An antibody Fv against Amylibacter thymidylate synthase

The starting design was an antibody Fv that lay across the strands, loops and helices of one face of its target, a sequence listed as thymidylate synthase from Amylibacter and possibly just one domain of it. All structures and outcomes here were computed predictions, and none came from an assay.

Target: MTIENKRFFRNQDILATTMDGEVVMMSVDDGTYFSLSSGVGALVWELLETPKSIGELVAAIQQDFEVTTKECESDVRDLLKSLQKQKLVEQEA

Starting design: VH: QVQLKESGPGLVAPSQSLSITCTVSGFSLTSHPVNWIRQPPGKGLEWLGMIYSKGDTFYNSALKSRLSITKDNSKSQVFLKMNSLQTDDTARYYCARTATRRLFGPIIEYWGQGTLVTVSA VL: DIQMTQTTSSLSASLGDRVTISCRASHDIAKSLNWYQQKPDGTLKLLIYYAKKLQSGVPSRFSGSGSGTDYSLTISNLEQEDVATYFCQQSLIYPLTFGGGTKLEIK

Co-folded model of the target and the binder:
């Protein structure tokens, strides 16, 4: 099984708000403020209100943004790894 | 067309307060966030904070207790105030606009020329 | 805070050269990395955003690459106007943080 088939979702305890299209989130563990822009990052955050696979995220992003599948998948993987490290996003078992 | 220009006091004594005005043109302060960044002579850049189009602020936590960023939309002006200055607050101070509606992260896209502030007894 | 490191503080090159400037983040920043050019008079200009996206009006001889913690800016076919200090900056976690800069000179 590859990581591409696993689904990700928001940590339900994260405080988040949107300002000028930027999603600003606070990590409850240490109070660090994390930023997602009005572009791909903000869309990913919205989509992760319910569990999504990487493939689902890429498909949704490509409906709204002109980007290749390879570039988009790479960007999404990098973003999810970072969000997981900050405990903003979780992966289903 | 988009321009930002800082105007500050030049020289300030330690323990006093700094006030700098950023005057913008070519865009509305109701459409873009504005950042403050400083650069000590011969050194790198330090982000101080920002004010969003609707007036909310976000400060560098290392400096938050000493910073205040405000604006007057009708005058196209953003204000930086910093209290309790020390000599290591000597720097060139910049204001800079954040791009909006971009695919990726906060992007500081247009910068003012910067104004030098020297903190000296 | 995410520390951004540019280990090379100064770099000399000849006109026409290909120059690469390195930047390392203390944490994975998921390509949320911008590059700025600071001319000798202190003026700053955005060159590259999101690690490799070229800002409008910036010559195509500038390019960016990298992922995770390691990033680079490449200037191909170096020109006299490229004499400047180059800063990387991460936009993933507040506070926004910059590298220490790499000063590029023509020898």
């Amino acid at each position: 099984m590859t990581i591409e088939n696993k689904r990700f979702f928001r940590n339900q305890d994260i405080l988040a708000t949107t300002m000028d299209g930027e999603v600003v989130m606070m990590s409850v563990d240490d109070g660090t403020y994390f930023s997602l822009s009005s572009g791909v990052g903000a869309l990913v955050w919205e989509l992760l209100e319910t569990p999504k696979s990487i493939g689902e995220l890429v498909a949704a992003i490509q409906q709204d943004f002109e980007v290749t599948t390879k570039e988009c998948e790479s960007d999404v993987r990098d973003l999810l790894k970072s969000l997981q490290k900050q405990k903003l996003v979780e992966q289903e078992a | 067309q988009v321009q930002l220009k800082e105007s500050g006091p030049g020289l300030v004594a330690p323990s006093q307060s700094l006030s700098i005005t950023c005057t913008v043109s070519g865009f509305s302060l109701t459409s873009h966030p504005v950042n403050w960044i400083r650069q000590p002579p011969g050194k790198g850049l330090e982000w101080l904070g920002m004010i969003y189009s609707k007036g909310d602020t976000f400060y560098n936590s290392a400096l938050k207790s000493r910073l205040s960023i405000t604006k007057d939309n009708s005058k196209s002006q953003v204000f930086l105030k910093m209290n309790s200055l020390q000599t290591d607050d000597t720097a060139r101070y910049y204001c800079a606009r954040t791009a909006t509606r971009r695919l990726f992260g906060p992007i500081i896209e247009y910068w003012g020329q910067g104004t030098l502030v020297t903190v000296s007894a | 805070d995410i520390q951004m490191t540019q280990t090379t503080s100064s770099l000399s090159a000849s006109l026409g050269d290909r120059v690469t400037i390195s930047c390392r983040a203390s944490h994975d920043i998921a390509k949320s990395l911008n590059w700025y050019q600071q001319k000798p008079d202190g003026t700053l200009k955005l060159l590259i955003y999101y690690a490799k996206k070229l800002q409008s009006g910036v010559p195509s001889r500038f390019s960016g690459s990298g992922s995770g913690t390691d990033y680079s800016l490449t200037i191909s076919n170096l020109e006299q106007e490229d004499v400047a200090t180059y800063f990387c900056q991460q936009s993933l976690i507040y506070p926004l943080t910059f590298g220490g800069g790499t000063k590029l000179e023509i020898k």

Heavy-chain residues carry the prefix H:, light-chain residues carry L:, and unprefixed residues belong to the target. Numbering is sequential along each chain and follows no antibody scheme.

CDR-H1 and CDR-H2 gathered around M19, D20, E22 and Y33, while CDR-H3 ran along the S37 and S38 loop toward F65. CDR-L3 made backbone hydrogen bonds with the strand from Y33 to S35. CDR-L1 and CDR-L2 reached the helix bearing E71, D78 and K85 through salt bridges.

The first design carried H:P106R, replacing a CDR-H3 proline that rested on S35. The predictions placed it level with the start. The arginine formed a salt bridge with E22 and a backbone hydrogen bond to S37, but H:L103 and H:F104 lost their own bonds to S37. The gains and losses may have cancelled.

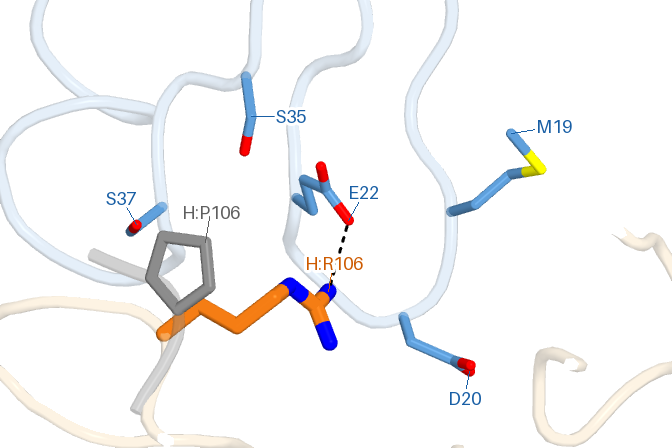
H:P106R near target M19, D20, E22, S35 and S37, with the old side chain gray, the new one orange and target residues blue. Each close-up shows one of several predicted models, with close polar atoms joined by dashes; the description keeps to bonds found in a majority of the models.

In CDR-L3, L:L92Y replaced a leucine that lay against F34 and shared a backbone hydrogen bond with S35. Taken on its own, it appeared neutral for predicted binding. Tyrosine kept those contacts, reached Q86 and hydrogen-bonded to the backbone of S82, while H:L103 lost its bond to S37. Any benefit from the ring may have been offset by the cost of taking a hydroxyl out of water.

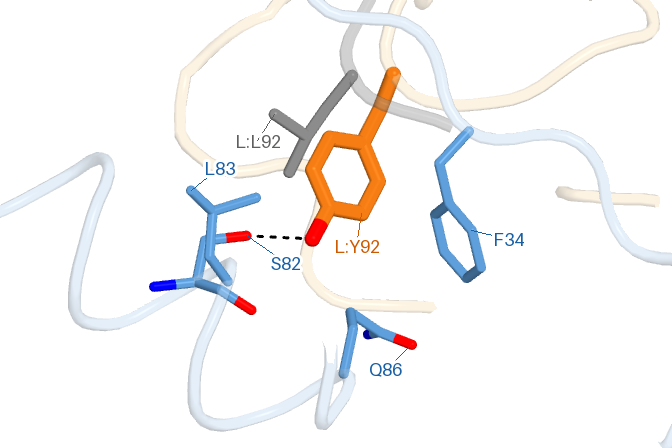
L:L92Y with target F34, S82, L83 and Q86.

H:P33L changed the CDR-H1 proline that sat against D20. In the model, this binder performed like the start. No reliable pose emerged, so the leucine's contacts could not explain the result.

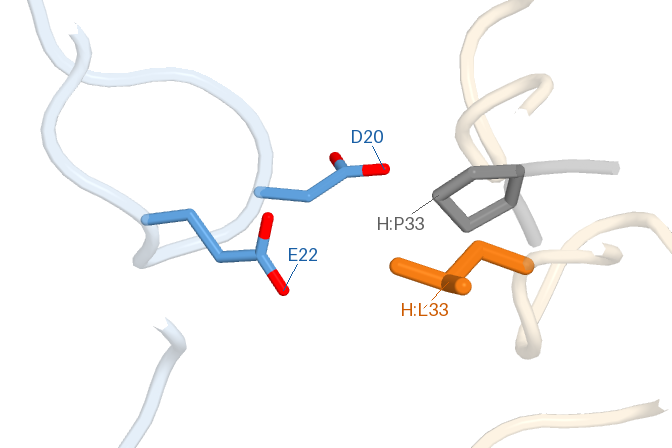
H:P33L beside target D20 and E22.

H:S53H altered a CDR-H2 serine that hydrogen-bonded to D20 through both backbone and side chain. This variant was predicted to bind the target worse. Its placement was uncertain, but a bulky imidazole plausibly could not reproduce the close fit of a small hydroxyl against the carboxylate.

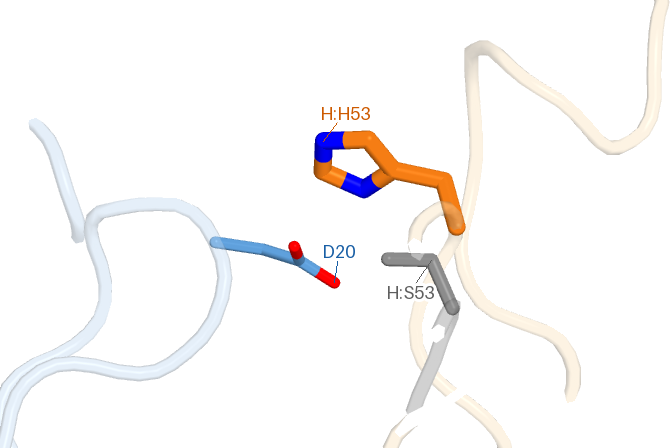
H:S53H beside target D20.

H:T100S removed a methyl group from a CDR-H3 threonine that only grazed D20 and S38. Computationally, the change looked like a wash. The pose was unresolved, though a small change at a marginal contact might be expected to matter little.

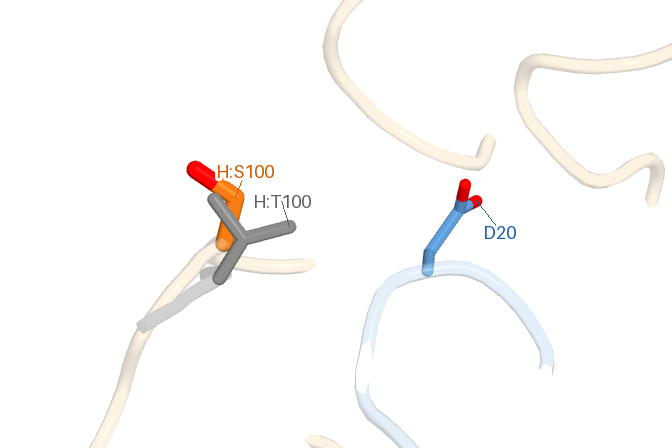
H:T100S near target D20.

H:S53D put an aspartate in place of the serine that bonded to D20. The calculations marked it as probably a worse binder. There was no dependable pose, but an acid facing an acid would be expected to repel. Together with the histidine result, this suggested that the site preferred a small, neutral hydrogen-bond donor.

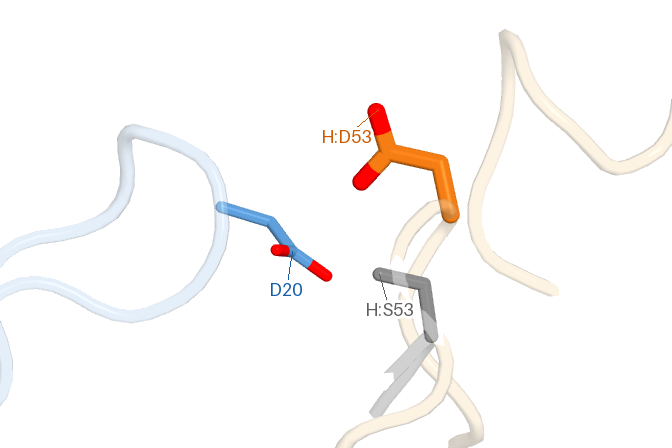
H:S53D beside target D20.

L:L92F exchanged the leucine touching F34 and S35 for phenylalanine. The predictions placed it far above the start, and it became the best design so far. The ring contacted F34, L83 and Q86, and the backbone bond to S35 remained. L:D28 gained a hydrogen bond to S82, while CDR-H3 gave up some bonds to S37. The likely reason was better filling of a largely nonpolar hollow between strand and helix, which leucine filled less completely and where tyrosine's hydroxyl may have been a burden.

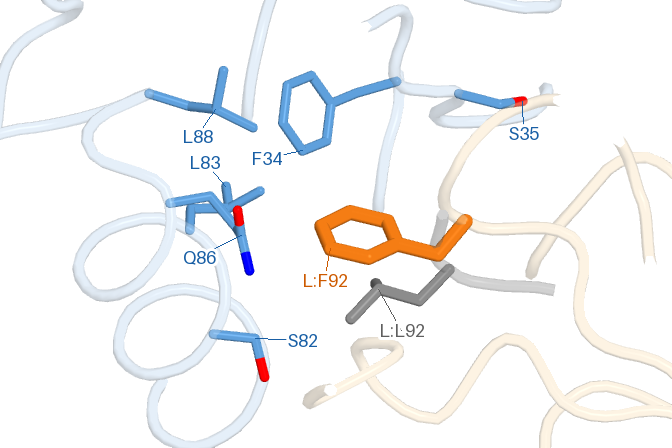
L:L92F among target F34, S35, S82, L83, Q86 and L88.

With L:L92F carried forward, H:F104S replaced a CDR-H3 phenylalanine that by then only brushed S37, S38 and G39. The mutation appeared to favor binding in the model and was kept. The serine made a backbone hydrogen bond with E22, H:R102 gained a salt bridge with D64, H:L103 met L43, and L:S32 bonded to S37. The bridge from L:K53 to E71 was lost. Removing a large, underused ring probably let the loop settle differently.

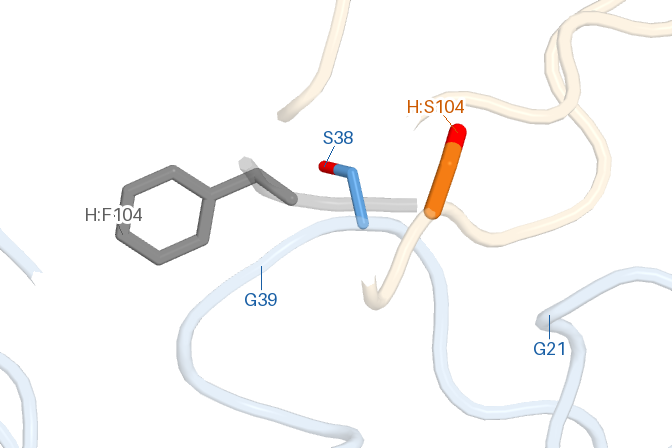
H:F104S near target G21, S38 and G39, with the old binder laid onto the new pose.

L:F92K put lysine in place of the phenylalanine, which now nestled against F34, L83, Q86 and L88. This binder was predicted to underperform the best design so far by a large margin. Of the contacts at that position, only the backbone bond to S35 survived. The pose shifted, separating L:D28 from S82 and breaking the bridge from H:R102 to D64. A flexible, charged side chain seemed a poor match for the hollow, and the spreading losses suggested that the ring had anchored the binder.

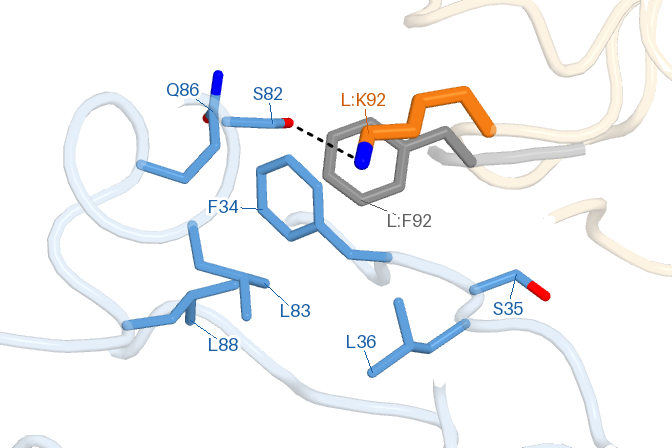
L:F92K with target F34, S35, L36, S82, L83, Q86 and L88.

H:P33T introduced threonine at the proline resting on D20. The variant was predicted to bind about as well as the best design so far. Threonine hydrogen-bonded to D20, while L:S32 lost its bond to S37. Since leucine had also made little difference, this position seemed tolerant.

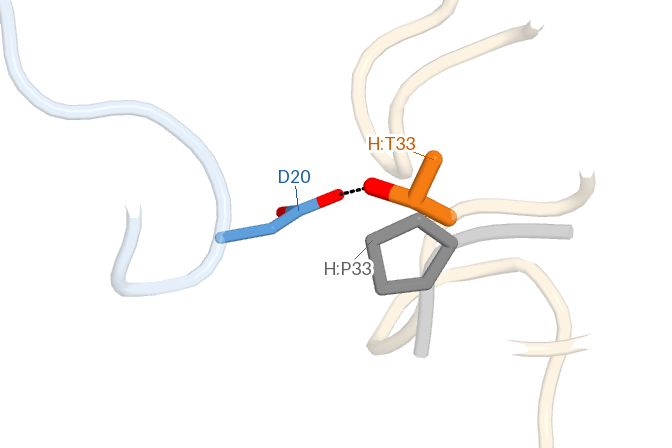
H:P33T beside target D20.

H:R101S shortened a CDR-H3 arginine that by this stage had no persistent contact with the target. In the calculations it looked like an upgrade, and it joined L:L92F and H:F104S in the best design so far. The serine made no lasting contact either, but neighboring H:R102 gained a backbone hydrogen bond with G39, and H:L103 left L43. The effect was presumably indirect, perhaps through the shape of the loop.

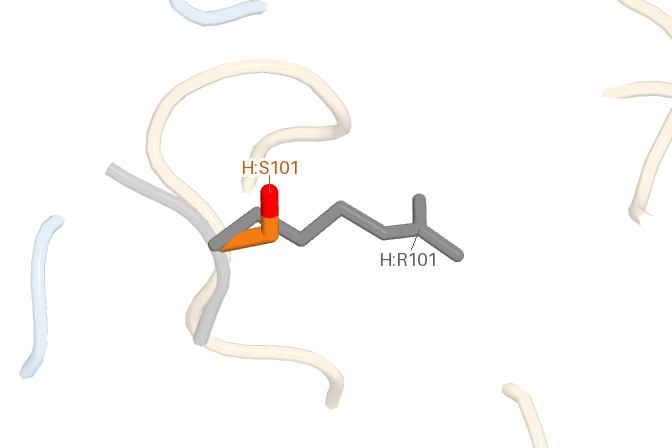
H:R101S, with no target residue close enough to be drawn.

H:P106K replaced the proline that now lay against E22 and S37. The predictions marked it as probably a neutral change. Lysine formed a salt bridge with E22 and hydrogen bonds to the backbone of D20 and to S37, but H:R102 lost its bond with G39. As with arginine here, new contacts came with a loss elsewhere in the loop, possibly because proline had helped hold its shape.

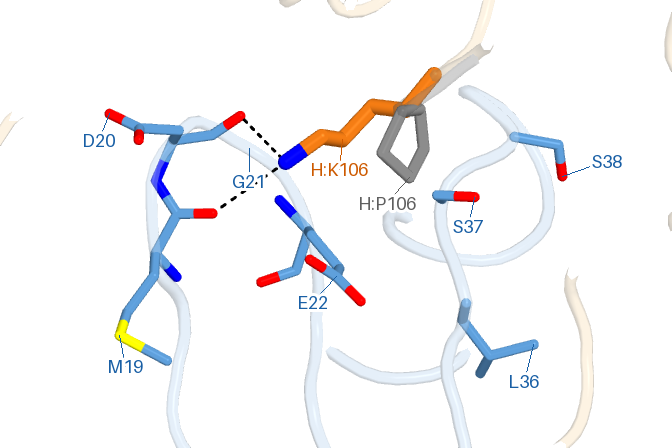
H:P106K among target M19, D20, G21, E22, L36, S37 and S38.

H:Y52W enlarged a CDR-H2 tyrosine that covered M19 and D20 and hydrogen-bonded to E22. The model placed it level with the best design so far. Tryptophan preserved all of these contacts, probably because it too combines an aromatic face with a hydrogen-bond donor.

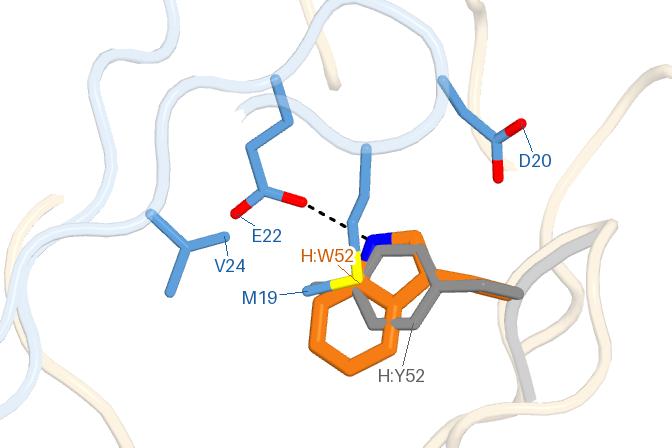
H:Y52W with target M19, D20, E22 and V24.

H:F58N replaced the CDR-H2 phenylalanine that leaned on Y33. Taken alone, it appeared to disfavor predicted binding. Asparagine found no stable partner, and a new contact between H:Y52 and E22 did not make up for it. The short polar side chain likely could not replace the contact between aromatic rings.

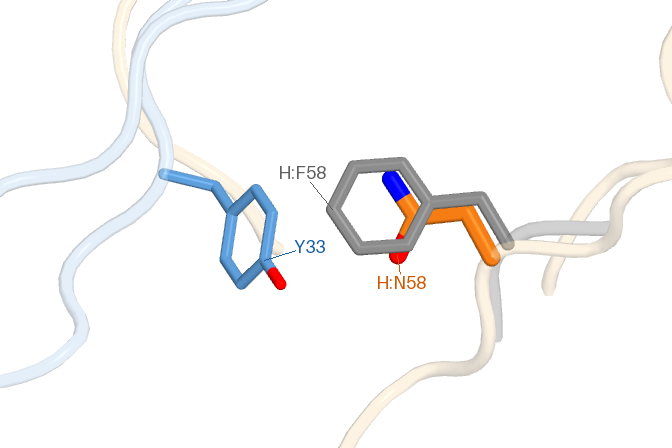
H:F58N beside target Y33.

In CDR-L1, L:S32Y replaced a serine that hydrogen-bonded to S37. This binder underperformed the best design so far in the predictions. Tyrosine pressed against L36, S37 and S38 and bonded to the backbone of S38, but the serine's bond was gone, as was that between H:R102 and G39. The ring may have crowded a target loop that CDR-H3 also needed to reach.

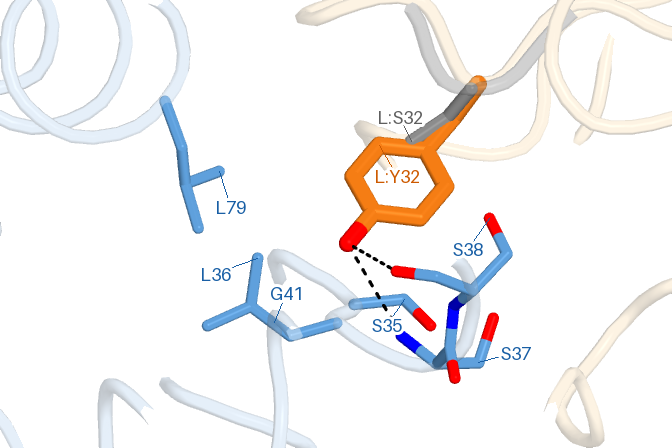
L:S32Y with target S35, L36, S37, S38, G41 and L79.

H:L103V shortened the CDR-H3 leucine that touched F65. The variant was expected to bind about the same as the best design so far. Valine only skimmed G39 and F65, suggesting that close contact there had contributed little.

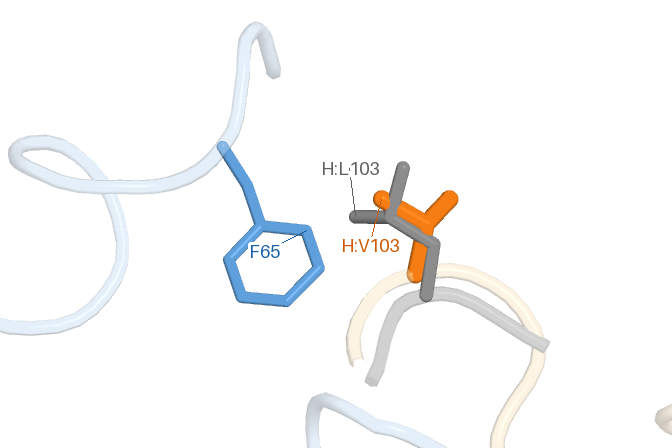
H:L103V near target F65.

H:G105N added a side chain to a CDR-H3 glycine in faint contact with S37, S38 and G39. In the model, it looked like a downgrade. Asparagine merely grazed S37, and the contacts offered no clear explanation. The loop may have needed a backbone conformation that glycine adopts more easily.

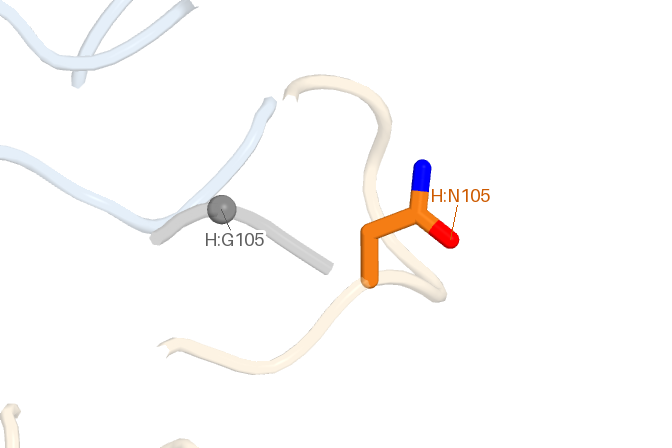
H:G105N with the old binder laid onto the new pose and no target residue close enough to be drawn.

The best design overall carried L:L92F, H:F104S and H:R101S. It was predicted to bind far better than the start, and its interface was modelled with confidence.

Final design: VH: QVQLKESGPGLVAPSQSLSITCTVSGFSLTSHPVNWIRQPPGKGLEWLGMIYSKGDTFYNSALKSRLSITKDNSKSQVFLKMNSLQTDDTARYYCARTATSRLSGPIIEYWGQGTLVTVSA VL: DIQMTQTTSSLSASLGDRVTISCRASHDIAKSLNWYQQKPDGTLKLLIYYAKKLQSGVPSRFSGSGSGTDYSLTISNLEQEDVATYFCQQSFIYPLTFGGGTKLEIK

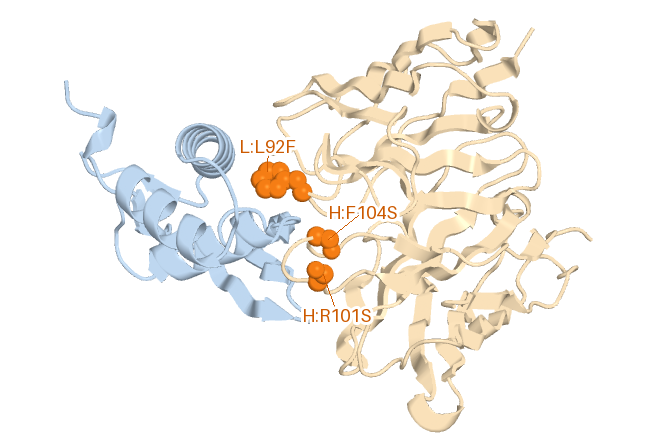
The whole final complex, with the target pale blue, the binder pale orange and the side chains that differ from the start shown as orange spheres.

Above all, the predictions favored phenylalanine at L:92, filling the hollow lined by F34, L83, Q86 and L88 while CDR-L3 paired its backbone with Y33 and S35. They also favored an aromatic ring at H:58 against Y33, a small neutral donor at H:53 beside D20, and either tyrosine or tryptophan at H:52 by M19 and E22. Around the loop from S37 to G39 they favored small residues, namely serine at L:32, H:101 and H:104 and glycine at H:105. Salt bridges from L:D28 to K85, L:K31 to D75 and D78, and H:R102 to D64 completed the modelled interface, although those positions were never varied.

The changes to avoid, according to the predictions, were a charge in the nonpolar hollow, an acid or a bulky ring at H:53, loss of the ring facing Y33, and extra bulk at L:32 or H:105. Positions H:33, H:100, H:103 and H:106 tolerated the substitutions tried, and additional polar contacts did not by themselves improve predicted binding.